Designing a minibinder for a Marmoricola endophyticus Asp23/Gls24 family protein

A largely helical site that mixes nonpolar and polar side chains poses a chemical problem. A binder gains by covering the greasy surfaces, but any polar group it buries loses contact with water and needs a new partner. Here the site belongs to an Asp23/Gls24 family envelope stress response protein from Marmoricola endophyticus, and the binder is a 94-residue minibinder.

Target sequence: MAFRVHGVKETGPSYCRHVEGEALRRAVDAAMVPMVASLGGAGVLDAHWLPDRAGEPVVWLRVRTEIQRVELQAQAWLLPQVQVLLTRLSVPYAVIARLRLEVTSVEAEDDLLNG

Starting binder: SSKEEIKGVLKIIREALELFVNSKRKEDPEAVKEFVADMIETVEIYAEQNPEFSEELAESFEQLLVEQTSEALENPEEDKISFKEEFEAFLESI

Co-folded model of the target and the binder:
Amino acid sequence: MAFRVHGVKETGPSYCRHVEGEALRRAVDAAMVPMVASLGGAGVLDAHWLPDRAGEPVVWLRVRTEIQRVELQAQAWLLPQVQVLLTRLSVPYAVIARLRLEVTSVEAEDDLLNG
Amino acid sequence: SSKEEIKGVLKIIREALELFVNSKRKEDPEAVKEFVADMIETVEIYAEQNPEFSEELAESFEQLLVEQTSEALENPEEDKISFKEEFEAFLESI
């Protein structure tokens, strides 16, 4: 649906879409800090919001070793806990419901670069 | 926020609770305290932002969370703890 305005230079659907995109990005960027703090005990070093090619929501968690990555990826509680954190930080439910998690490691990244 | 979005959020919280009480984390008293506090805070923040989920309903849901957690911890030998019945009844009241 579009705003119908005559003679107005800066209005309409793209403006509304831009505002929504900025609000979402601010919310998810703000969520990455407490997410790392909350997940530090599980070995998480940092977290990034990096949607896939289709634009679907993906959170990437980075740990140090491949052993930690495998152990963390096996934890059934991980996704629900991330979803609760995002809910607390006002990320819209429609985004949270489609969320995927990916886990990577410094070790694997180093192997890729040096191998 | 529609009623369906509210129900979706409450289902996420229920799933987190079920996974917590079905894990070894429930054996750590500090983990239990932190988990319950996190769930309550999440409900309160969500209710502040979504007027259709009233403060009274939020308090009722928080009480349900505390009660179900306490019951689960009192019966640690049960095969798989599920809160679906109690939570679905709550969701129907919304």

All structures and outcomes described here come from computation, and none from experiment.

The starting binder meets the target with two helices. Helix 1 lies against target A76, W77, P80, Q83, V84 and Y93 and reaches Q81, while helix 2 faces target V84, T87, R88 and S90. Substitutions are always in the binder, and each variant is compared with the parent sequence, meaning the best design so far.

1. R25A removes a helix 1 arginine that hydrogen bonds to target Q81. Introduced into the parent sequence, it produces a predicted gain in binding. A25 has no lasting contact, but target R88 trades its salt bridge with binder D38 for hydrogen bonds to the D38 backbone and binder T42. Binder L19 leaves target P80. Losing the long side chain may let the helices settle more favorably. R25A is carried forward.

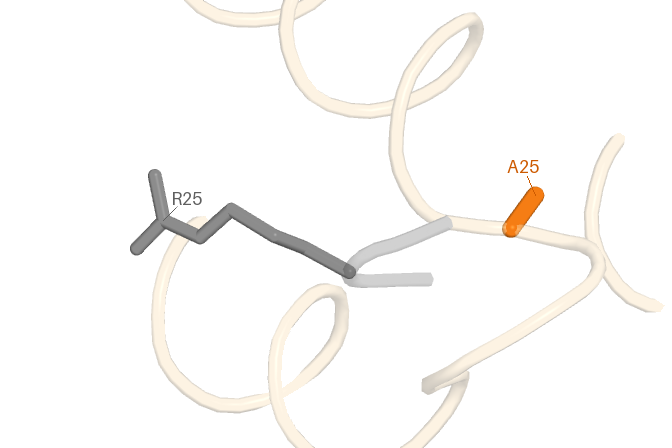
R25A, with the old binder laid onto the new pose, the old side chain gray and the new one orange; no target residue (blue in these close-ups) is near enough to draw. Only one of the repeated predictions is pictured each time, with dashes for its possible hydrogen bonds; the text goes by what most predictions agree on, which may be fewer bonds.

2. F20M replaces a helix 1 ring that only grazes target W77 and Q81. In this variant, predicted recognition of the target is poorer than in the parent. M20 finds no stable contact, although binder L19 regains target P80. Flexible methionine may fill this space less well than a rigid ring.

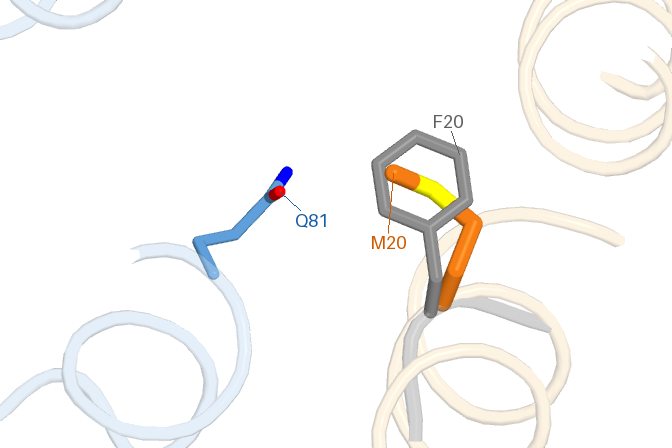
F20M near target Q81, with the old binder laid onto the new pose.

3. F20L changes the same ring, and I45V shortens a helix 2 residue lying against target R88. Following these substitutions, modelled binding is essentially unaltered. L20 and binder K24 rest on target W77, while V45 stays on R88, which reverts from the recent hydrogen bonds to its salt bridge with binder D38. Gains and losses may cancel, and the parent is kept.

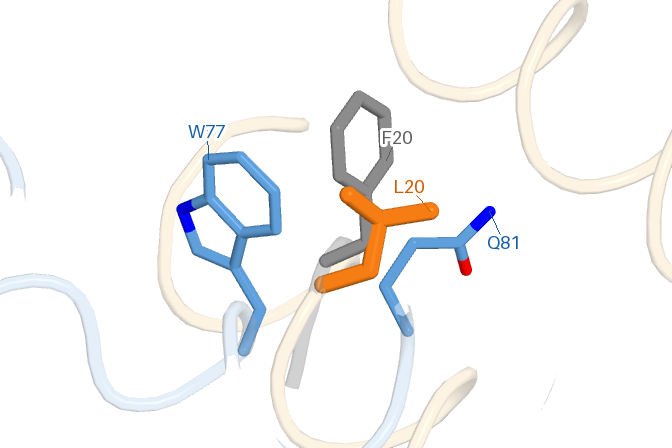
F20L with target W77 and Q81.

4. L19F enlarges a helix 1 leucine that touches target A76 and W77. Set against the target, this variant shows no real change in predicted affinity. F19 keeps those contacts and adds target P80, so touching more surface does not automatically help. Leucine stays.

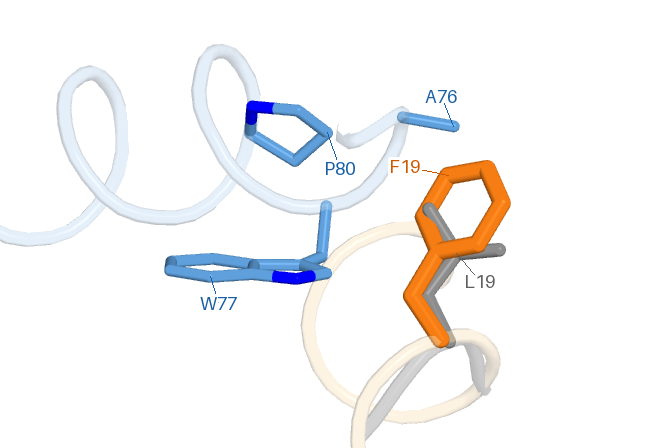
L19F with target A76, W77 and P80, the old binder laid onto the new pose.

5. D38E lengthens a helix 2 acid whose backbone hydrogen bonds to target R88, and I40L alters a nearby residue with no persistent target contact. The takeaway is that predicted binding improves greatly. E38 keeps the backbone bond and adds a hydrogen bond to target Q81, while L40 stays off the target. Glutamate's extra reach is a plausible cause, but both substitutions also favor helix formation, and neither is tested alone. Both join the parent.

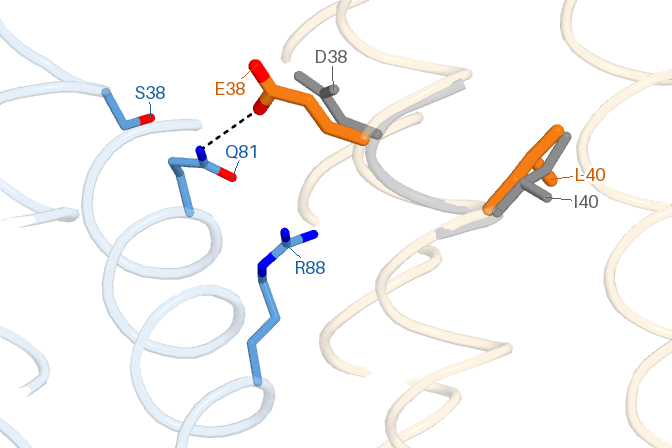
D38E and I40L with target S38, Q81 and R88.

6. K11R changes a helix 1 residue that makes no regular target contact, and E15K reverses the charge of one resting on target P80. Together they produce a loss in computed binding. R11 remains unengaged and K15 still lies on P80, so the contacts do not explain the decline. The pair is dropped.

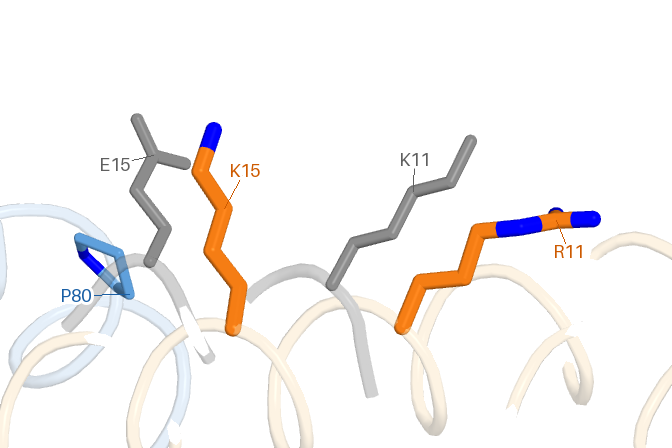
E15K and K11R with target P80.

7. L19F is tried on the updated parent, where the leucine still touches target A76 and W77. Predicted recognition is now far poorer than in the parent. F19 again adds target P80, and binder I12 picks up target V84, but binder F20 loses its hold on target W77. The new ring may crowd its neighbor in this arrangement. A substitution that is neutral in one background can be costly in another.

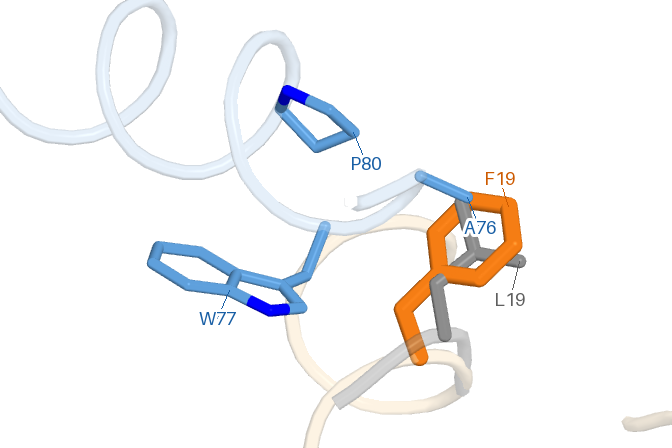
L19F with target A76, W77 and P80.

8. E5I replaces a helix 1 glutamate lying on target Y93, and M39I replaces a helix 2 methionine lying on target V84. Following these substitutions, predicted binding is sharply reduced. The complex cannot be placed with confidence, so there are no new contacts to interpret. Isoleucine branches close to the backbone and may fit poorly at either position.

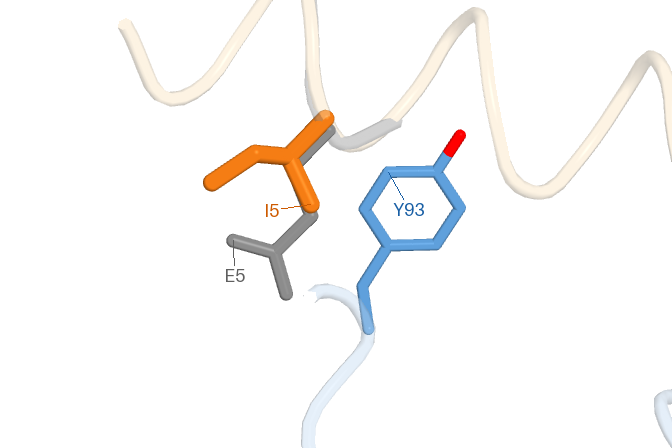
E5I near target Y93, with the variant laid onto the earlier design's pose.

9. L19G strips away the side chain touching target A76 and W77, while M39Q makes the residue on target V84 polar. This variant shows a gain in predicted affinity. G19 only brushes W77, and Q39 hydrogen bonds to target Q81. Binder I12, A16 and Y46 gain contacts with target P80, Q81 and T87, respectively. Less bulk at 19 may allow closer seating, and the amide at 39 suits a glutamine partner, but their contributions cannot be separated. Both are carried forward.

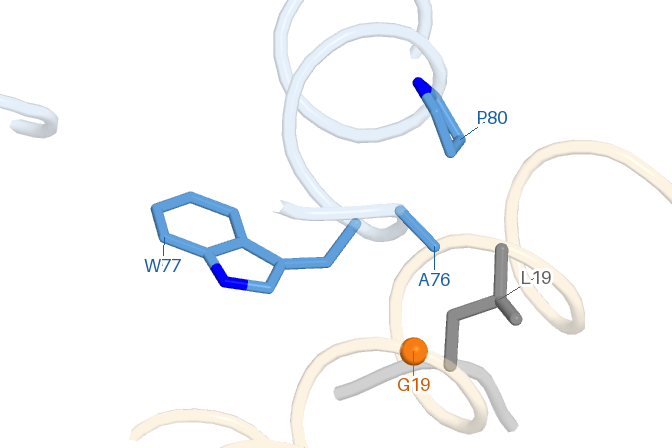
L19G with target A76, W77 and P80.

10. A16L enlarges a helix 1 alanine that sits against target P80 and Q81. The upshot is that modelled binding holds steady. L16 extends to target W77 and V84 as well, but binder Q39 loses its hydrogen bond to Q81. The extra packing probably just offsets that loss, and alanine stays.

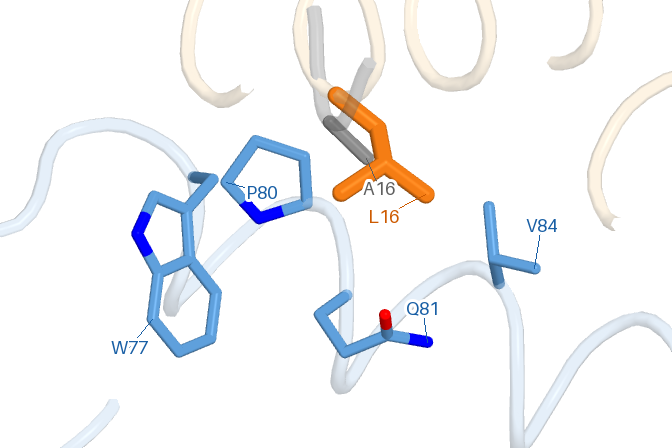
A16L with target W77, P80, Q81 and V84.

11. E5A shortens the residue on target Y93, and F35L removes a helix 2 ring that lies against target Q81. In the parent sequence, they produce a predicted loss in binding. A5 still meets Y93, but L35 scarcely reaches Q81, and binder Q49 loses a hydrogen bond to the backbone of target R88. Reduced cover over Q81 is a possible cause, though E5A may contribute.

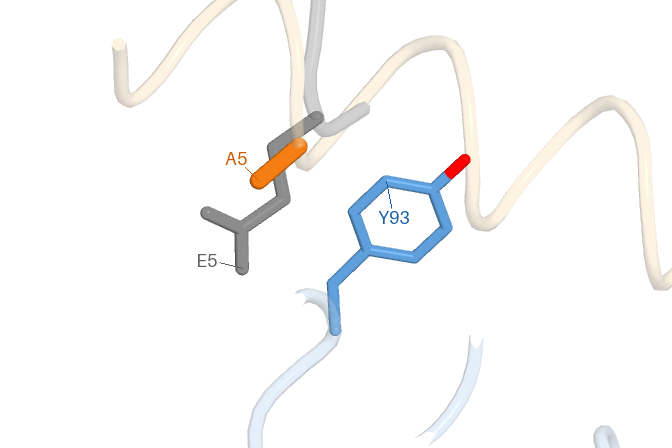
E5A with target Y93.

12. V9I adds a carbon to a helix 1 valine touching target Y93. Predicted recognition is about equal to that of the parent. I9 keeps Y93 and also reaches target T87. There appears to be room for either branched side chain, and valine is retained.

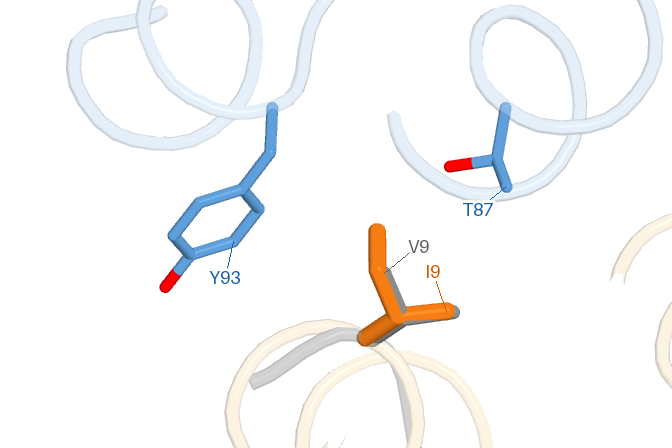
V9I with target T87 and Y93.

13. T42E puts a charge on a helix 2 residue that nestles against target V84 and R88 and hydrogen bonds to R88. Following T42E, computed binding is reduced. E42 keeps the packing and forms a salt bridge with R88, and binder I13 gains V84. However, binder E41 loses both its packing and its salt bridge with R88, and binder Q49 lets go of target S90. The new acid seems to compete with its neighbor for the same arginine.

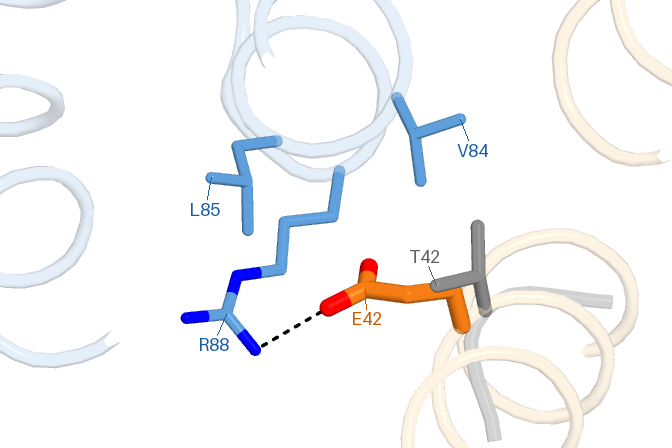
T42E with target V84, L85 and R88.

14. I45L moves the branch point of a side chain lying against target R88. This variant shows little change in expected affinity. L45 still covers R88, although binder Q49 loses its bond to that residue's backbone. Nonpolar contact with the arginine's long stem may matter more than exact shape. Isoleucine stays.

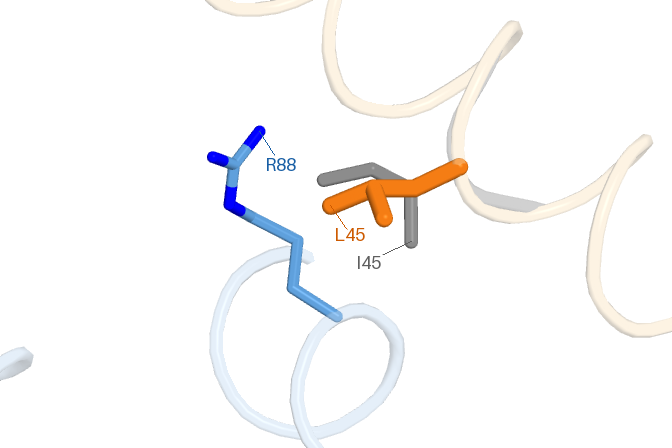
I45L with target R88.

15. F35T swaps the ring on target Q81 for a small polar side chain. The takeaway is that predicted binding deteriorates. T35 no longer holds any target contact, and binder Y46 comes off target T87. Together with variant 11, this suggests that position 35 needs the reach and broad face of a ring.

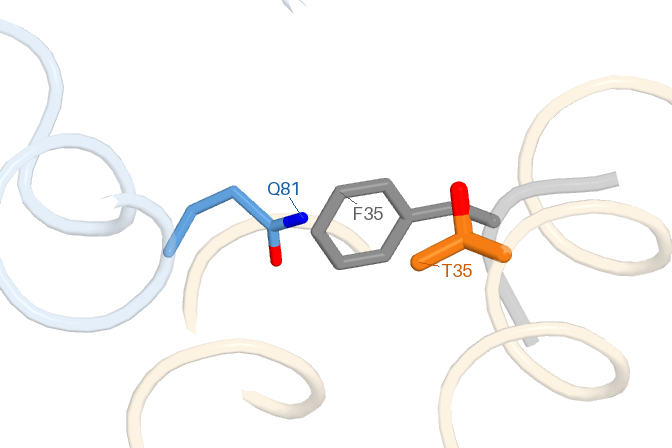
F35T near target Q81.

16. E5Q neutralizes the residue on target Y93, and F20E puts an acid in place of the ring on target W77. The pair produces a large loss in predicted binding. Q5 stays on Y93. E20 and the backbone of binder A16 hydrogen bond to target Q81, and A16 takes over target V84 from binder T42. Binder Q39 loses its bond to Q81, and binder S23 loses one to target Q75. Giving up nonpolar cover on W77 while rearranging these bonds is a likely cost, though F20E is not isolated.

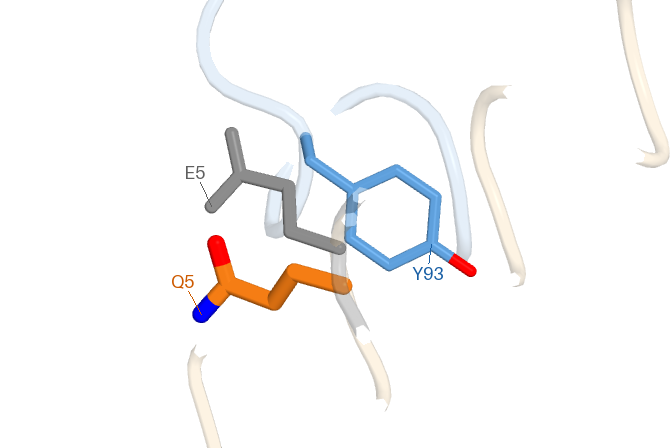
E5Q with target Y93.

17. I12H replaces a helix 1 residue packed among target P80, Q83, V84 and Y93, while T42D changes the threonine on target V84 and R88. Predicted recognition is poorer than in the parent. H12 touches only Q83, to which it hydrogen bonds. D42 stays on V84, which binder I13 also reaches, and forms a salt bridge with R88. Binder E41 stops packing on R88, and binder Q49 again loses target S90. Both the lost nonpolar contact at 12 and the acid at 42 may be responsible.

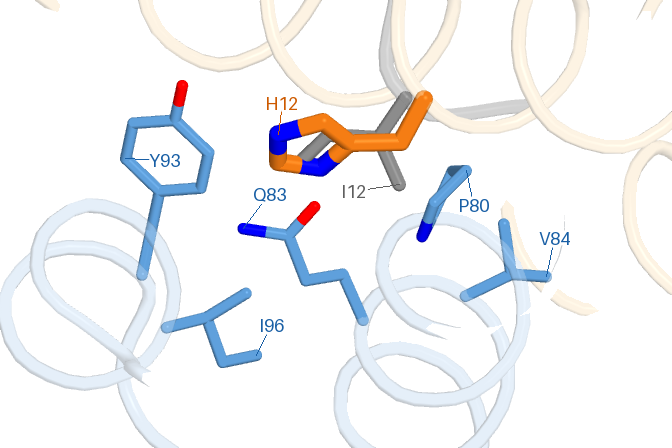
I12H with target P80, Q83, V84, Y93 and I96.

The best design overall is variant 9, which carries L19G, R25A, D38E, M39Q and I40L. It is predicted to bind far better than the starting binder, and its interface is modelled with confidence.

Final binder: SSKEEIKGVLKIIREALEGFVNSKAKEDPEAVKEFVAEQLETVEIYAEQNPEFSEELAESFEQLLVEQTSEALENPEEDKISFKEEFEAFLESI

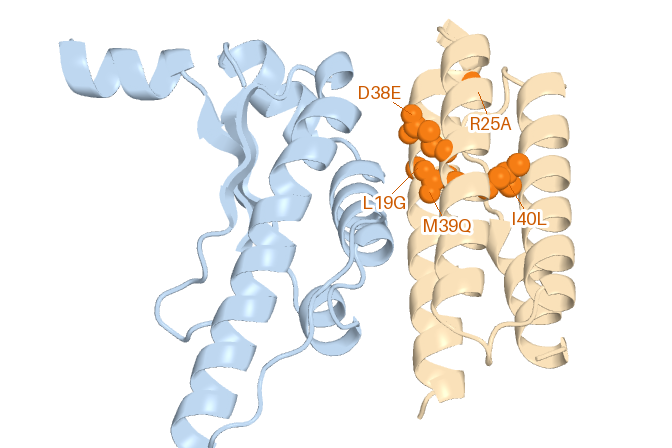
The final complex, with the target pale blue, the binder pale orange and side chains that differ from the start shown as orange spheres.

Against this target, the predictions favor nonpolar cover along helix 1. Binder I12 spans target P80, Q83, V84 and Y93, with a branched residue at binder position 9 also on Y93 and binder F20 on target W77. Extra bulk at binder positions 16 and 19 brings no benefit, and the best design has alanine and glycine there, as well as alanine at 25.

On helix 2, they favor binder F35 against target Q81, with Q39 as its hydrogen-bond partner, and glutamate at 38, although the substitutions at 38 and 39 each arrive as part of a pair. Target R88 is best served by a salt bridge from binder E41, a small neutral hydrogen-bonding residue at 42 and an aliphatic one at 45. Binder S23 and Q49 add hydrogen bonds to target Q75 and S90.

The predictions argue against an acid at binder position 42, a smaller side chain at 35, a ring at 19 and methionine at 20. Paired substitutions also cast doubt on an acid at 20 and histidine at 12. A new hydrogen bond or salt bridge tends to be a poor trade here when it displaces contacts already in place.